A surface that mixes aromatic rings with polar groups and positive charges poses a chemical problem: a binder has to cover the greasy parts without stranding the polar ones away from water. Here that surface belongs to a bacterial CHY-type domain-containing protein, and its partner is a helical minibinder of 94 residues. All structures and changes in binding are computed, and none is confirmed by measurement.

Target sequence: MEKIWGKVVDDEGRCSHYHQENDIVALKCSGCEKYFSCYECHDELENHQFMATEKEDFPVLCGHCKTKLNFNDYSQGYCINCKAVFNPNCHRHWKIYFKS

Starting binder: SAKDFEYFLNMKFAYVMAKEKGRMTEEGYKAKREFKREVEPIIKRFEKGELSIEELRREIEKVFEKFLKKYGLEKYLEYVKREIRKFMEDFLLN

The two are predicted to dock like this:
């Protein structure tokens, strides 16, 4: 199973920065090819700033079932595999996480 | 962009439909599809310059209210209105 990196507080990707019930999304940094619970966790643990991943290169990991998602599937608002709902408020960080 | 607003609306609708059960249901999925069908033409009118930002907000809120009433989720209406306004402030004014 894919590992979620960060200052995580559980197995589903909730971290010290974002830990609401639906904060179950991990994001792939294209610079180190690892899934982090958020960009802040990444920047605290790595020696570089978070590098956005191409929308088609599976930038998102569902923390509940560990399914890798492209942006189009992530943007549905829930995991297409396990149906768990995602926090819809992450749009403010999309340019950090997703290349256009 | 209008596309980002459309993504935001779909994600917010999915959240509201799934919140009570913690997951998306068959009923929620069907509702989301119908919601998307009604939102899409409003977004297109805005893209064509046929709607002001305030008209867009009002039209979208009408669609949300319709679906929230249909599914007994009216308690989320003020939440949704607040979230739409916040997105428009961040996206369209900045």
């Amino acid at each position: 199973m894919e590992k979620i990196w960060g200052k995580v507080v559980d197995d589903e990707g909730r971290c010290s920065h974002y830990h609401q019930e639906n904060d179950i999304v991990a994001l792939k940094c294209s610079g180190c090819e690892k899934y982090f619970s958020c960009y802040e966790c990444h920047d605290e643990l790595e020696n570089h700033q978070f590098m956005a991943t191409e929308k088609e290169d599976f930038p998102v990991l569902c923390g509940h079932c560990k399914t890798k998602l492209n942006f189009n599937d992530y943007s549905q608002g829930y995991c297409i595999n396990c149906k768990a709902v995602f926090n819809p408020n992450c749009h403010r960080h999309w340019k950090i996480y997703f290349k256009s | 962009s209008a596309k980002d607003f459309e993504y935001f609306l779909n994600m917010k609708f999915a959240y509201v439909m799934a919140k009570e059960k913690g997951r998306m249901t068959e009923e929620g999925y069907k509702a989301k599809r119908e919601f998307k069908r009604e939102v899409e033409p409003i977004i297109k009118r805005f893209e064509k310059g046929e709607l002001s930002i305030e008209e867009l907000r009002r039209e979208i809120e009408k669609v949300f209210e319709k679906f929230l009433k249909k599914y007994g989720l009216e308690k989320y209406l003020e939440y949704v209105k607040r979230e739409i306004r916040k997105f428009m402030e961040d996206f369209l004014l900045n």

The binder meets the target through helices 1, 2 and 4 and the loop after helix 1. Each variant is built on the running best and compared with it.

## Variant 1: K32Q

Binder K32, on helix 2, hydrogen-bonds to target Q76 and lies against both Q76 and Y78. The short version for K32Q: likely better binding. The glutamine hydrogen-bonds to the backbone of Q76, and binder K36 gains its own bond to that residue. A shorter, neutral amide may make this paired arrangement easier. K32Q is carried forward.

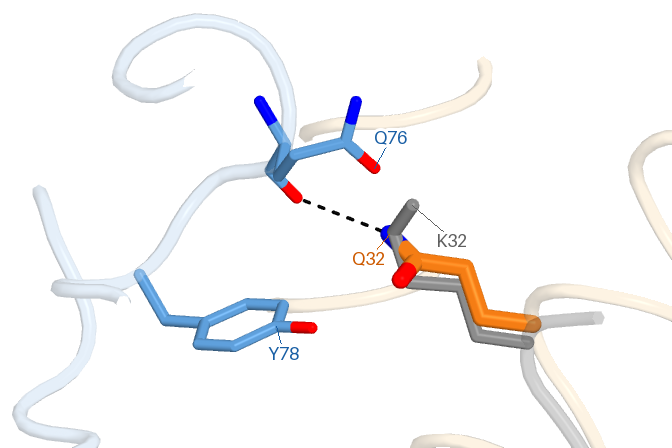
K32Q beside target Q76 and Y78, with the old side chain gray, the new one orange and the target residues blue. These views use one predicted model apiece and draw its polar contacts as dashes; the text goes by what most predictions agree on, which may be fewer bonds.

## Variant 2: M24E

In the binder's loop, M24 rests on target Y78 while its backbone hydrogen-bonds to the backbone of target K83. The M24E variant is predicted to bind the target far worse. No reliable bound arrangement emerges, so there are no new contacts to read. Perhaps the loop depends on the particular fit of methionine against the ring, which a charged glutamate cannot reproduce.

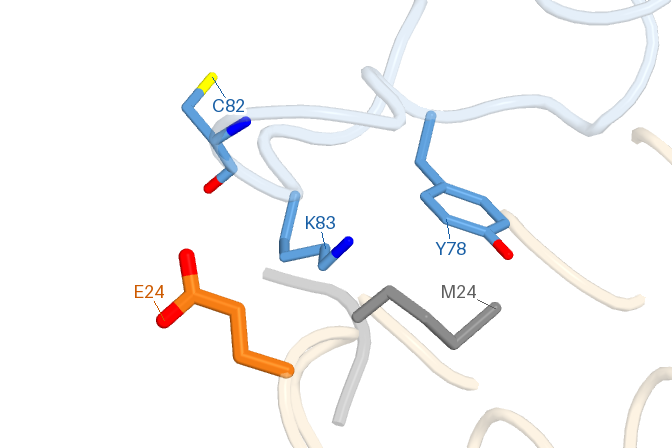
M24E, laid onto the earlier design's pose, with target Y78, C82 and K83.

## Variant 3: M11Y

Binder M11 projects from helix 1 among target Y74, S75, G77, P88 and W94. Probably, M11Y leaves the binder holding the target much less tightly. The complex can no longer be modelled with confidence. A flexible methionine can bend to suit such enclosed surroundings, whereas a rigid ring plausibly cannot.

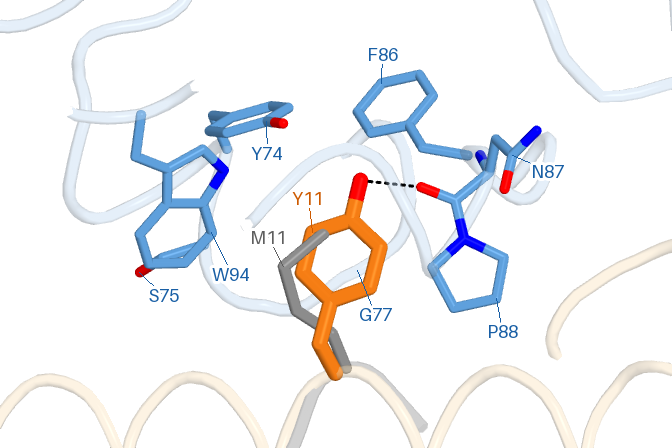
M11Y among target residues including Y74, S75, G77, P88 and W94.

## Variant 4: F91H

On helix 4, binder F91 lies against target H91 and R92. The expected effect of F91H on affinity is little or none. The binder's new histidine makes no lasting contact with the target, which suggests that the phenylalanine's packing contributes little at this stage. The running best keeps F91.

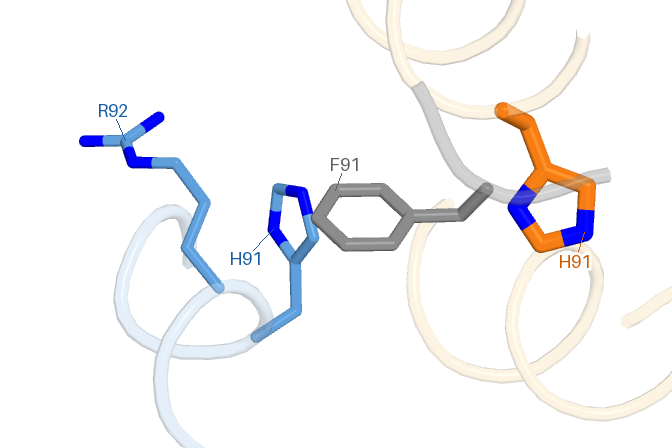
Binder mutation F91H near the target's H91 and R92.

## Variant 5: M24N and F91Y

This pair changes binder M24, which contacts target Y78 and K83, and binder F91, which contacts target H91 and R92. When you put M24N and F91Y into the binder, predicted affinity falls sharply. Neither new residue can be placed with confidence. Losing methionine is the natural suspect, given M24E, but the tyrosine's share cannot be separated out.

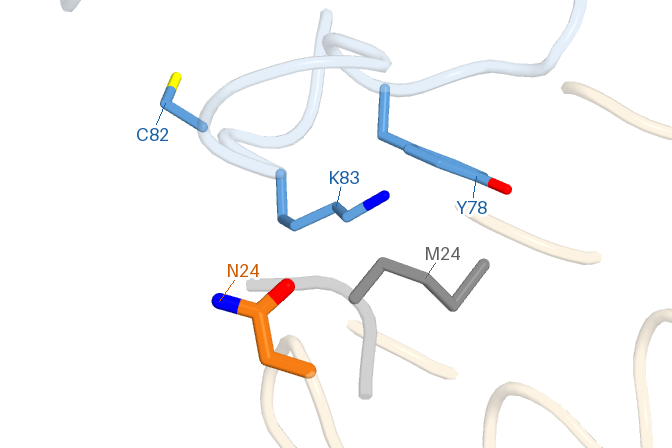
M24N with target Y78, C82 and K83.

## Variant 6: G22M and K86S

Binder G22, in the loop, grazes target V85, while binder K86 on helix 4 holds a positive charge near the equally positive target R92. In short, G22M with K86S likely means far worse binding. No dependable complex results. Removing a repulsion should help in principle, so the loop may need glycine's backbone freedom, although neither mutation is tested alone.

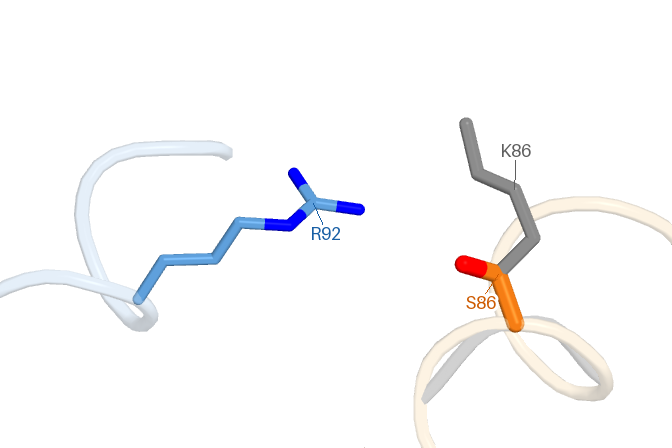
K86S, laid onto the earlier design's pose, with target R92.

## Variant 7: Y29E and F87A

Binder Y29 on helix 2 only brushes target Y78, and binder F87 on helix 4 rests against target H91. The variant with Y29E and F87A is predicted to bind the target better.

E29 packs against Y78 and forms a salt bridge with target K83. A87 has no stable contact, but binder D90 gains a hydrogen bond to target H91, binder F91 reaches target W94, and binder K86 no longer sits close to target R92. Both charge pairing and a resettled helix 4 could contribute, so neither mutation gets sole credit. Both are carried forward.

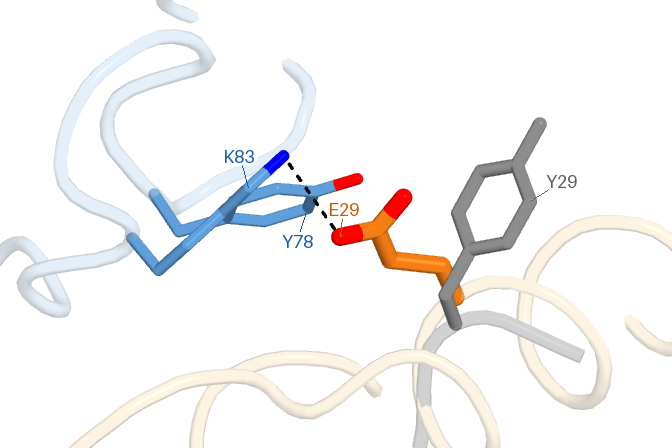
Y29E with target Y78 and K83.

## Variant 8: M11H and Q32M

Binder M11 is nestled among target Y74, S75, G77, P88 and W94, and binder Q32 bonds to the backbone of target Q76. Probably, M11H and Q32M together leave the binder attached far less tightly.

H11 keeps Y74, G77 and P88 but loses S75 and W94, and M32 merely skims target Q76 and Y78. Binder D4 also leaves W94, although binder E29 adds contacts with target Y78 and K83. Poorer filling at position 11 and the missing hydrogen bond at 32 may both be costly.

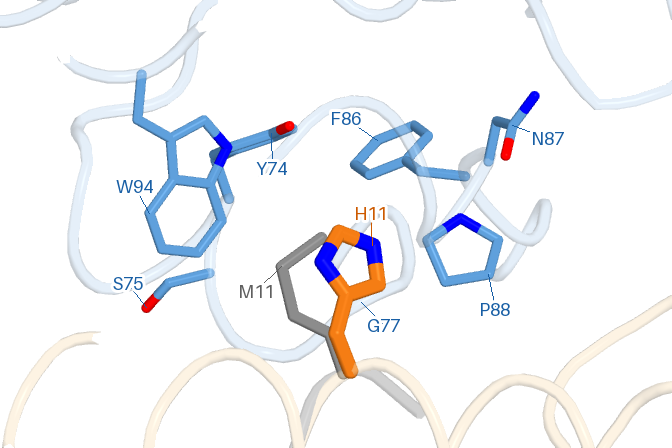
M11H among target residues including Y74, S75, G77, P88 and W94.

## Variant 9: Q32T

Here binder Q32, with its bond to the backbone of target Q76, changes alone. The predicted effect of Q32T on affinity is detrimental. Threonine makes no consistent target contact, and binder A14 loses its packing against target G77, even as binder E29 engages target Y78 and K83 further. The short, branched side chain probably cannot span the distance that glutamine covers.

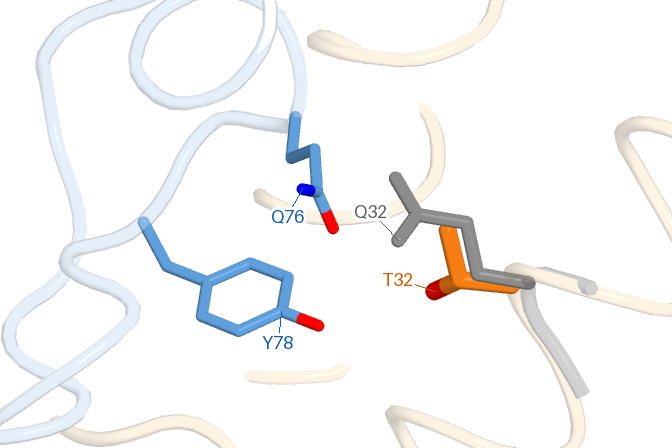
Q32T with target Q76 and Y78.

## Variant 10: K12L and A18V

On helix 1, binder K12 lies against target P88 and hydrogen-bonds to target N89, while binder A18 touches target V85. When you put K12L and A18V into the binder, computed affinity holds about level.

L12 loses the hydrogen bond and only grazes P88, and V18 stays on V85. Elsewhere, binder D4 forms a salt bridge with target K55, binder Y15 reaches target N22, and binder G22 bonds backbone to backbone with V85. An even result can hide either neutral mutations or opposing ones. The pair is not carried forward.

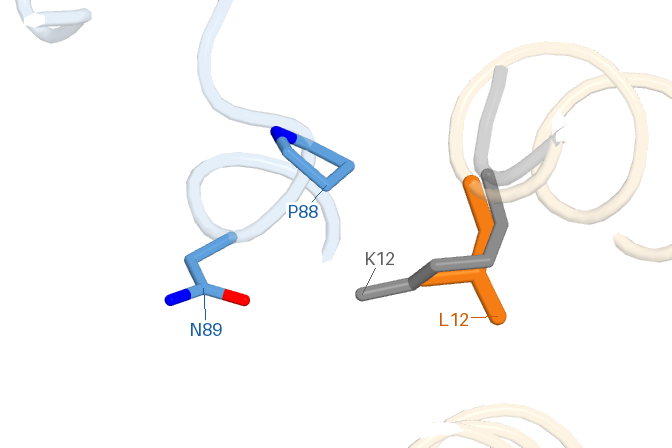
K12L with target P88 and N89.

## Variant 11: R23K

Binder R23, in the loop, lies along target K83 and hydrogen-bonds to the backbone of target C82. The short version for R23K: likely no change in binding. Lysine preserves the charge and the packing against K83 but drops the hydrogen bond, which therefore seems dispensable. The running best retains R23.

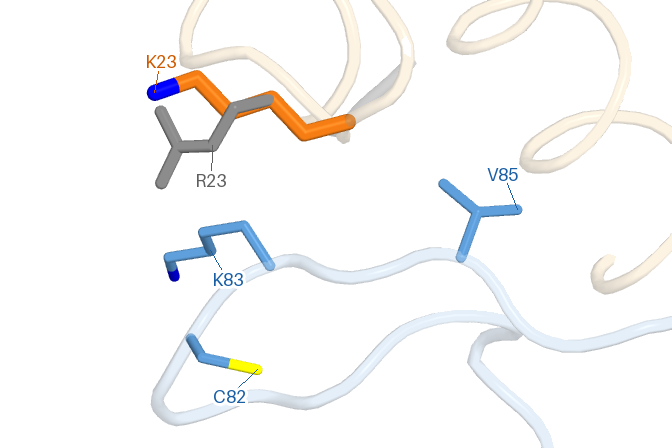
R23K with target C82, K83 and V85.

## Variant 12: Q32W

Tryptophan now replaces binder Q32, the partner of the target's Q76 backbone. The Q32W variant is expected to bind the target worse. W32 keeps that hydrogen bond and adds packing against Q76, and binder A14 and E29 gain contacts too, but binder K36 loses its bond to Q76. The bulky ring may disrupt the paired bonding that glutamine allows. Extra contact does not guarantee a better design.

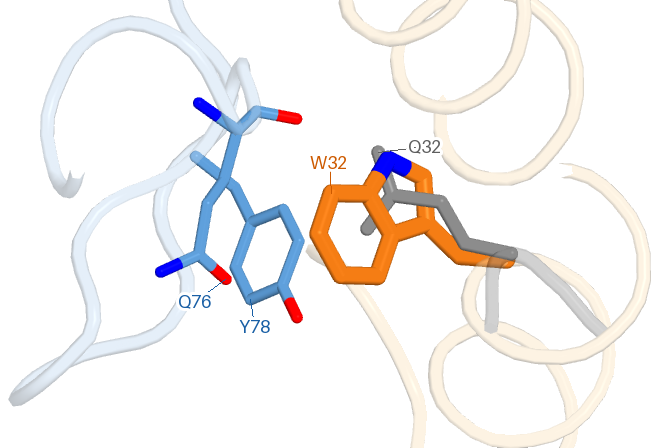
Q32W with target Q76 and Y78.

## Variant 13: Y15P and K36Q

Binder Y15 on helix 1 covers target V85 and P88, and binder K36 on helix 2 bonds to target Q76. Probably, Y15P with K36Q leaves the binder gripping the target less tightly.

Both new residues keep those partners. However, despite gains elsewhere, binder D4, K12 and A18 lose their respective interactions with target W94, N89 and V85. Proline lacks the backbone NH that a helix uses, so distortion of helix 1 is plausible, though K36Q may also contribute.

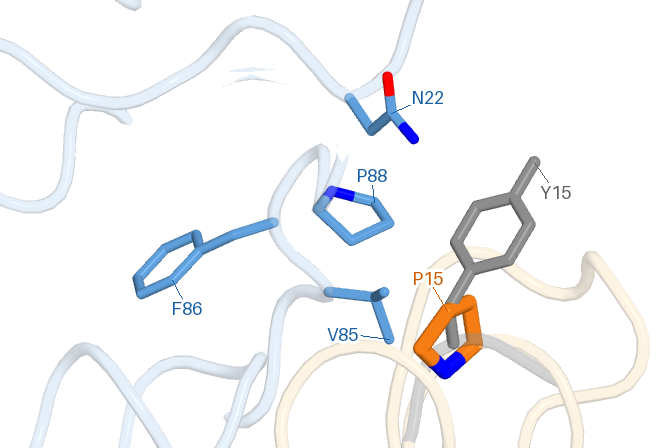
Y15P with target N22, V85, F86 and P88.

## Variant 14: F8H

Binder F8, on helix 1, sits against target H91. No appreciable effect on affinity is expected from F8H. Histidine packs against the same residue, suggesting that a flat ring suffices here even when it is smaller and more polar. F8 stays in the running best.

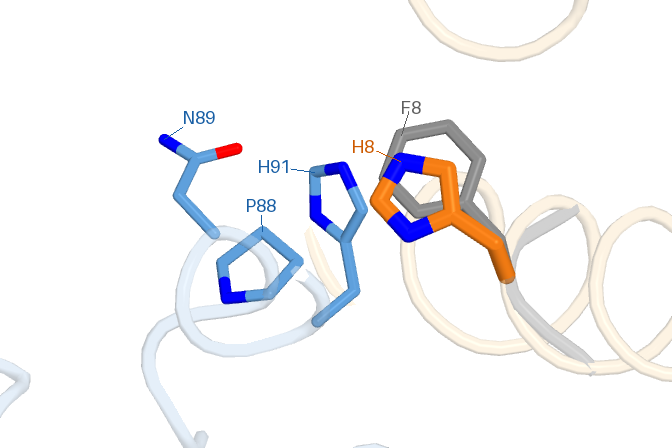
F8H with target P88, N89 and H91.

## Variant 15: K12L

Binder K12, which touches target P88 and bonds to target N89, now changes by itself. When you put K12L into the binder, predicted affinity rises. Leucine makes only glancing contact with P88, and binder Y15 gains packing against target N22.

These contacts do not readily explain the gain. Leucine may steady the helix or avoid the cost of partly burying a charge. Comparison with variant 10 suggests that A18V offsets the benefit there. K12L is carried forward.

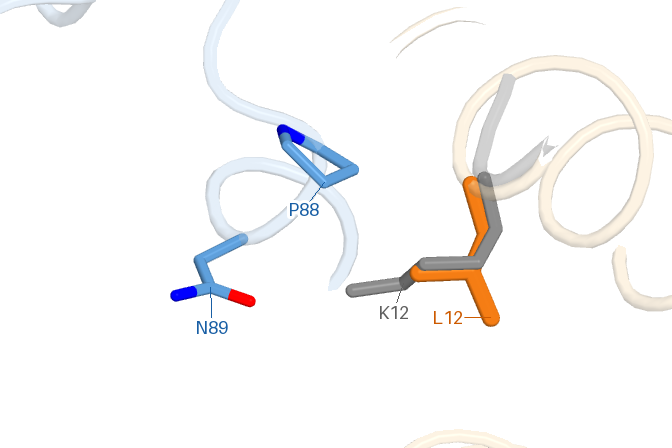
K12L beside target P88 and N89.

## Variant 16: D4H and A14S

On helix 1, binder D4 touches target W94 and binder A14 touches target G77. In brief, D4H with A14S likely leaves binding unchanged. Both contacts persist, and new hydrogen bonds link H4 to target K55, S14 to the backbone of target Q76, and binder E29 to target Y78. Such bonds may only repay the cost of giving up bonds to water. Neither mutation is kept.

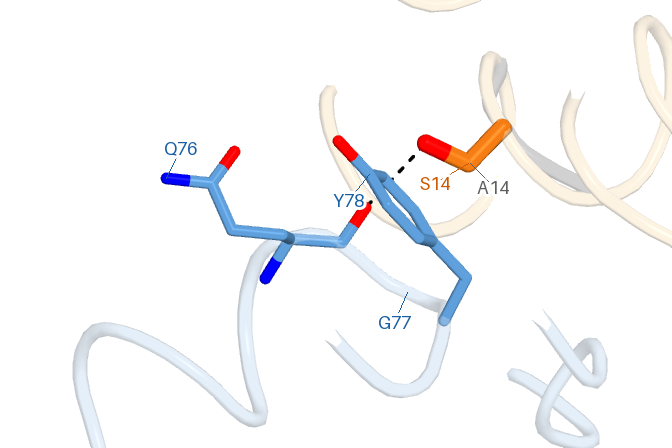
A14S with target Q76, G77 and Y78.

## Variant 17: M24L

Leucine replaces binder M24, which rests on target Y78 and shares a backbone hydrogen bond with target K83. The M24L variant is predicted to bind the target far worse. Both interactions survive, and binder E29 even adds packing against K83, so the contacts do not explain the loss. Together with the glutamate and asparagine variants, this suggests a need for methionine's slender, unbranched shape beyond mere hydrophobicity.

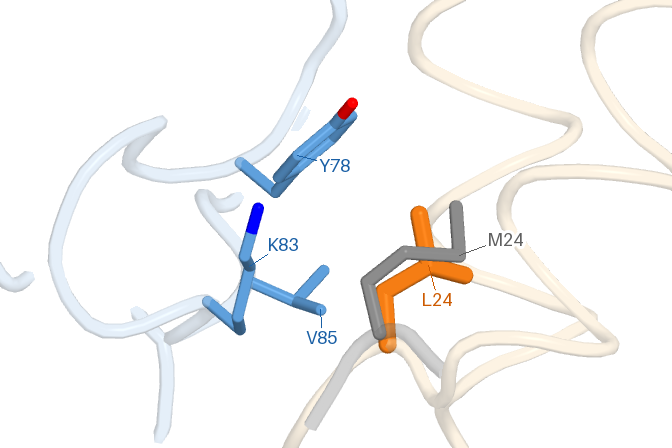
M24L with target Y78, K83 and V85.

## What the target wants

The best design overall is variant 15, which carries K12L, Y29E, K32Q and F87A. It is predicted to bind far better than the start, and its interface is modelled with confidence.

Final binder: SAKDFEYFLNMLFAYVMAKEKGRMTEEGEKAQREFKREVEPIIKRFEKGELSIEELRREIEKVFEKFLKKYGLEKYLEYVKREIRKAMEDFLLN

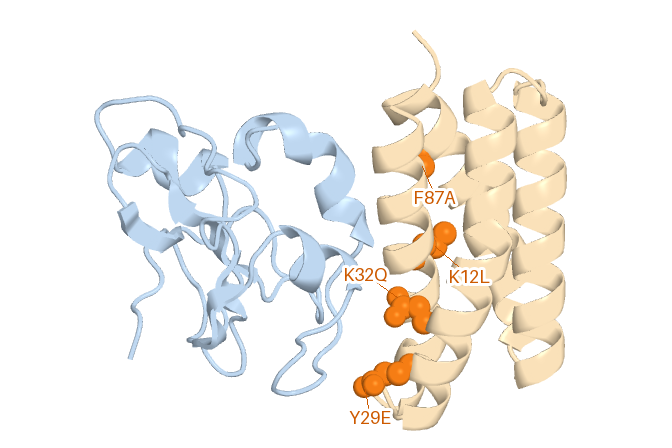
The whole final complex, with the target pale blue, the binder pale orange and the side chains that differ from the start as orange spheres.

The predictions favor an interface built around the binder's methionines, with M11 among target Y74, S75, G77, P88 and W94, and M24 against target Y78. Binder Y7, F8 and Y15 surround M11 with aromatic packing. On helix 2, they favor glutamine at 32, bonding to target Q76 alongside binder K36. They also favor leucine over lysine at 12 and, as a pair, glutamate at 29 facing target K83 with alanine at 87.

Binder positions 4, 8, 14, 23 and 91 appear to tolerate the substitutions tried. The predictions argue against rings at 11, even a conservative replacement at 24, and short or bulky side chains at 32. Less certainly, since those mutations come in pairs, they discourage putting proline in helix 1 or replacing the loop's G22.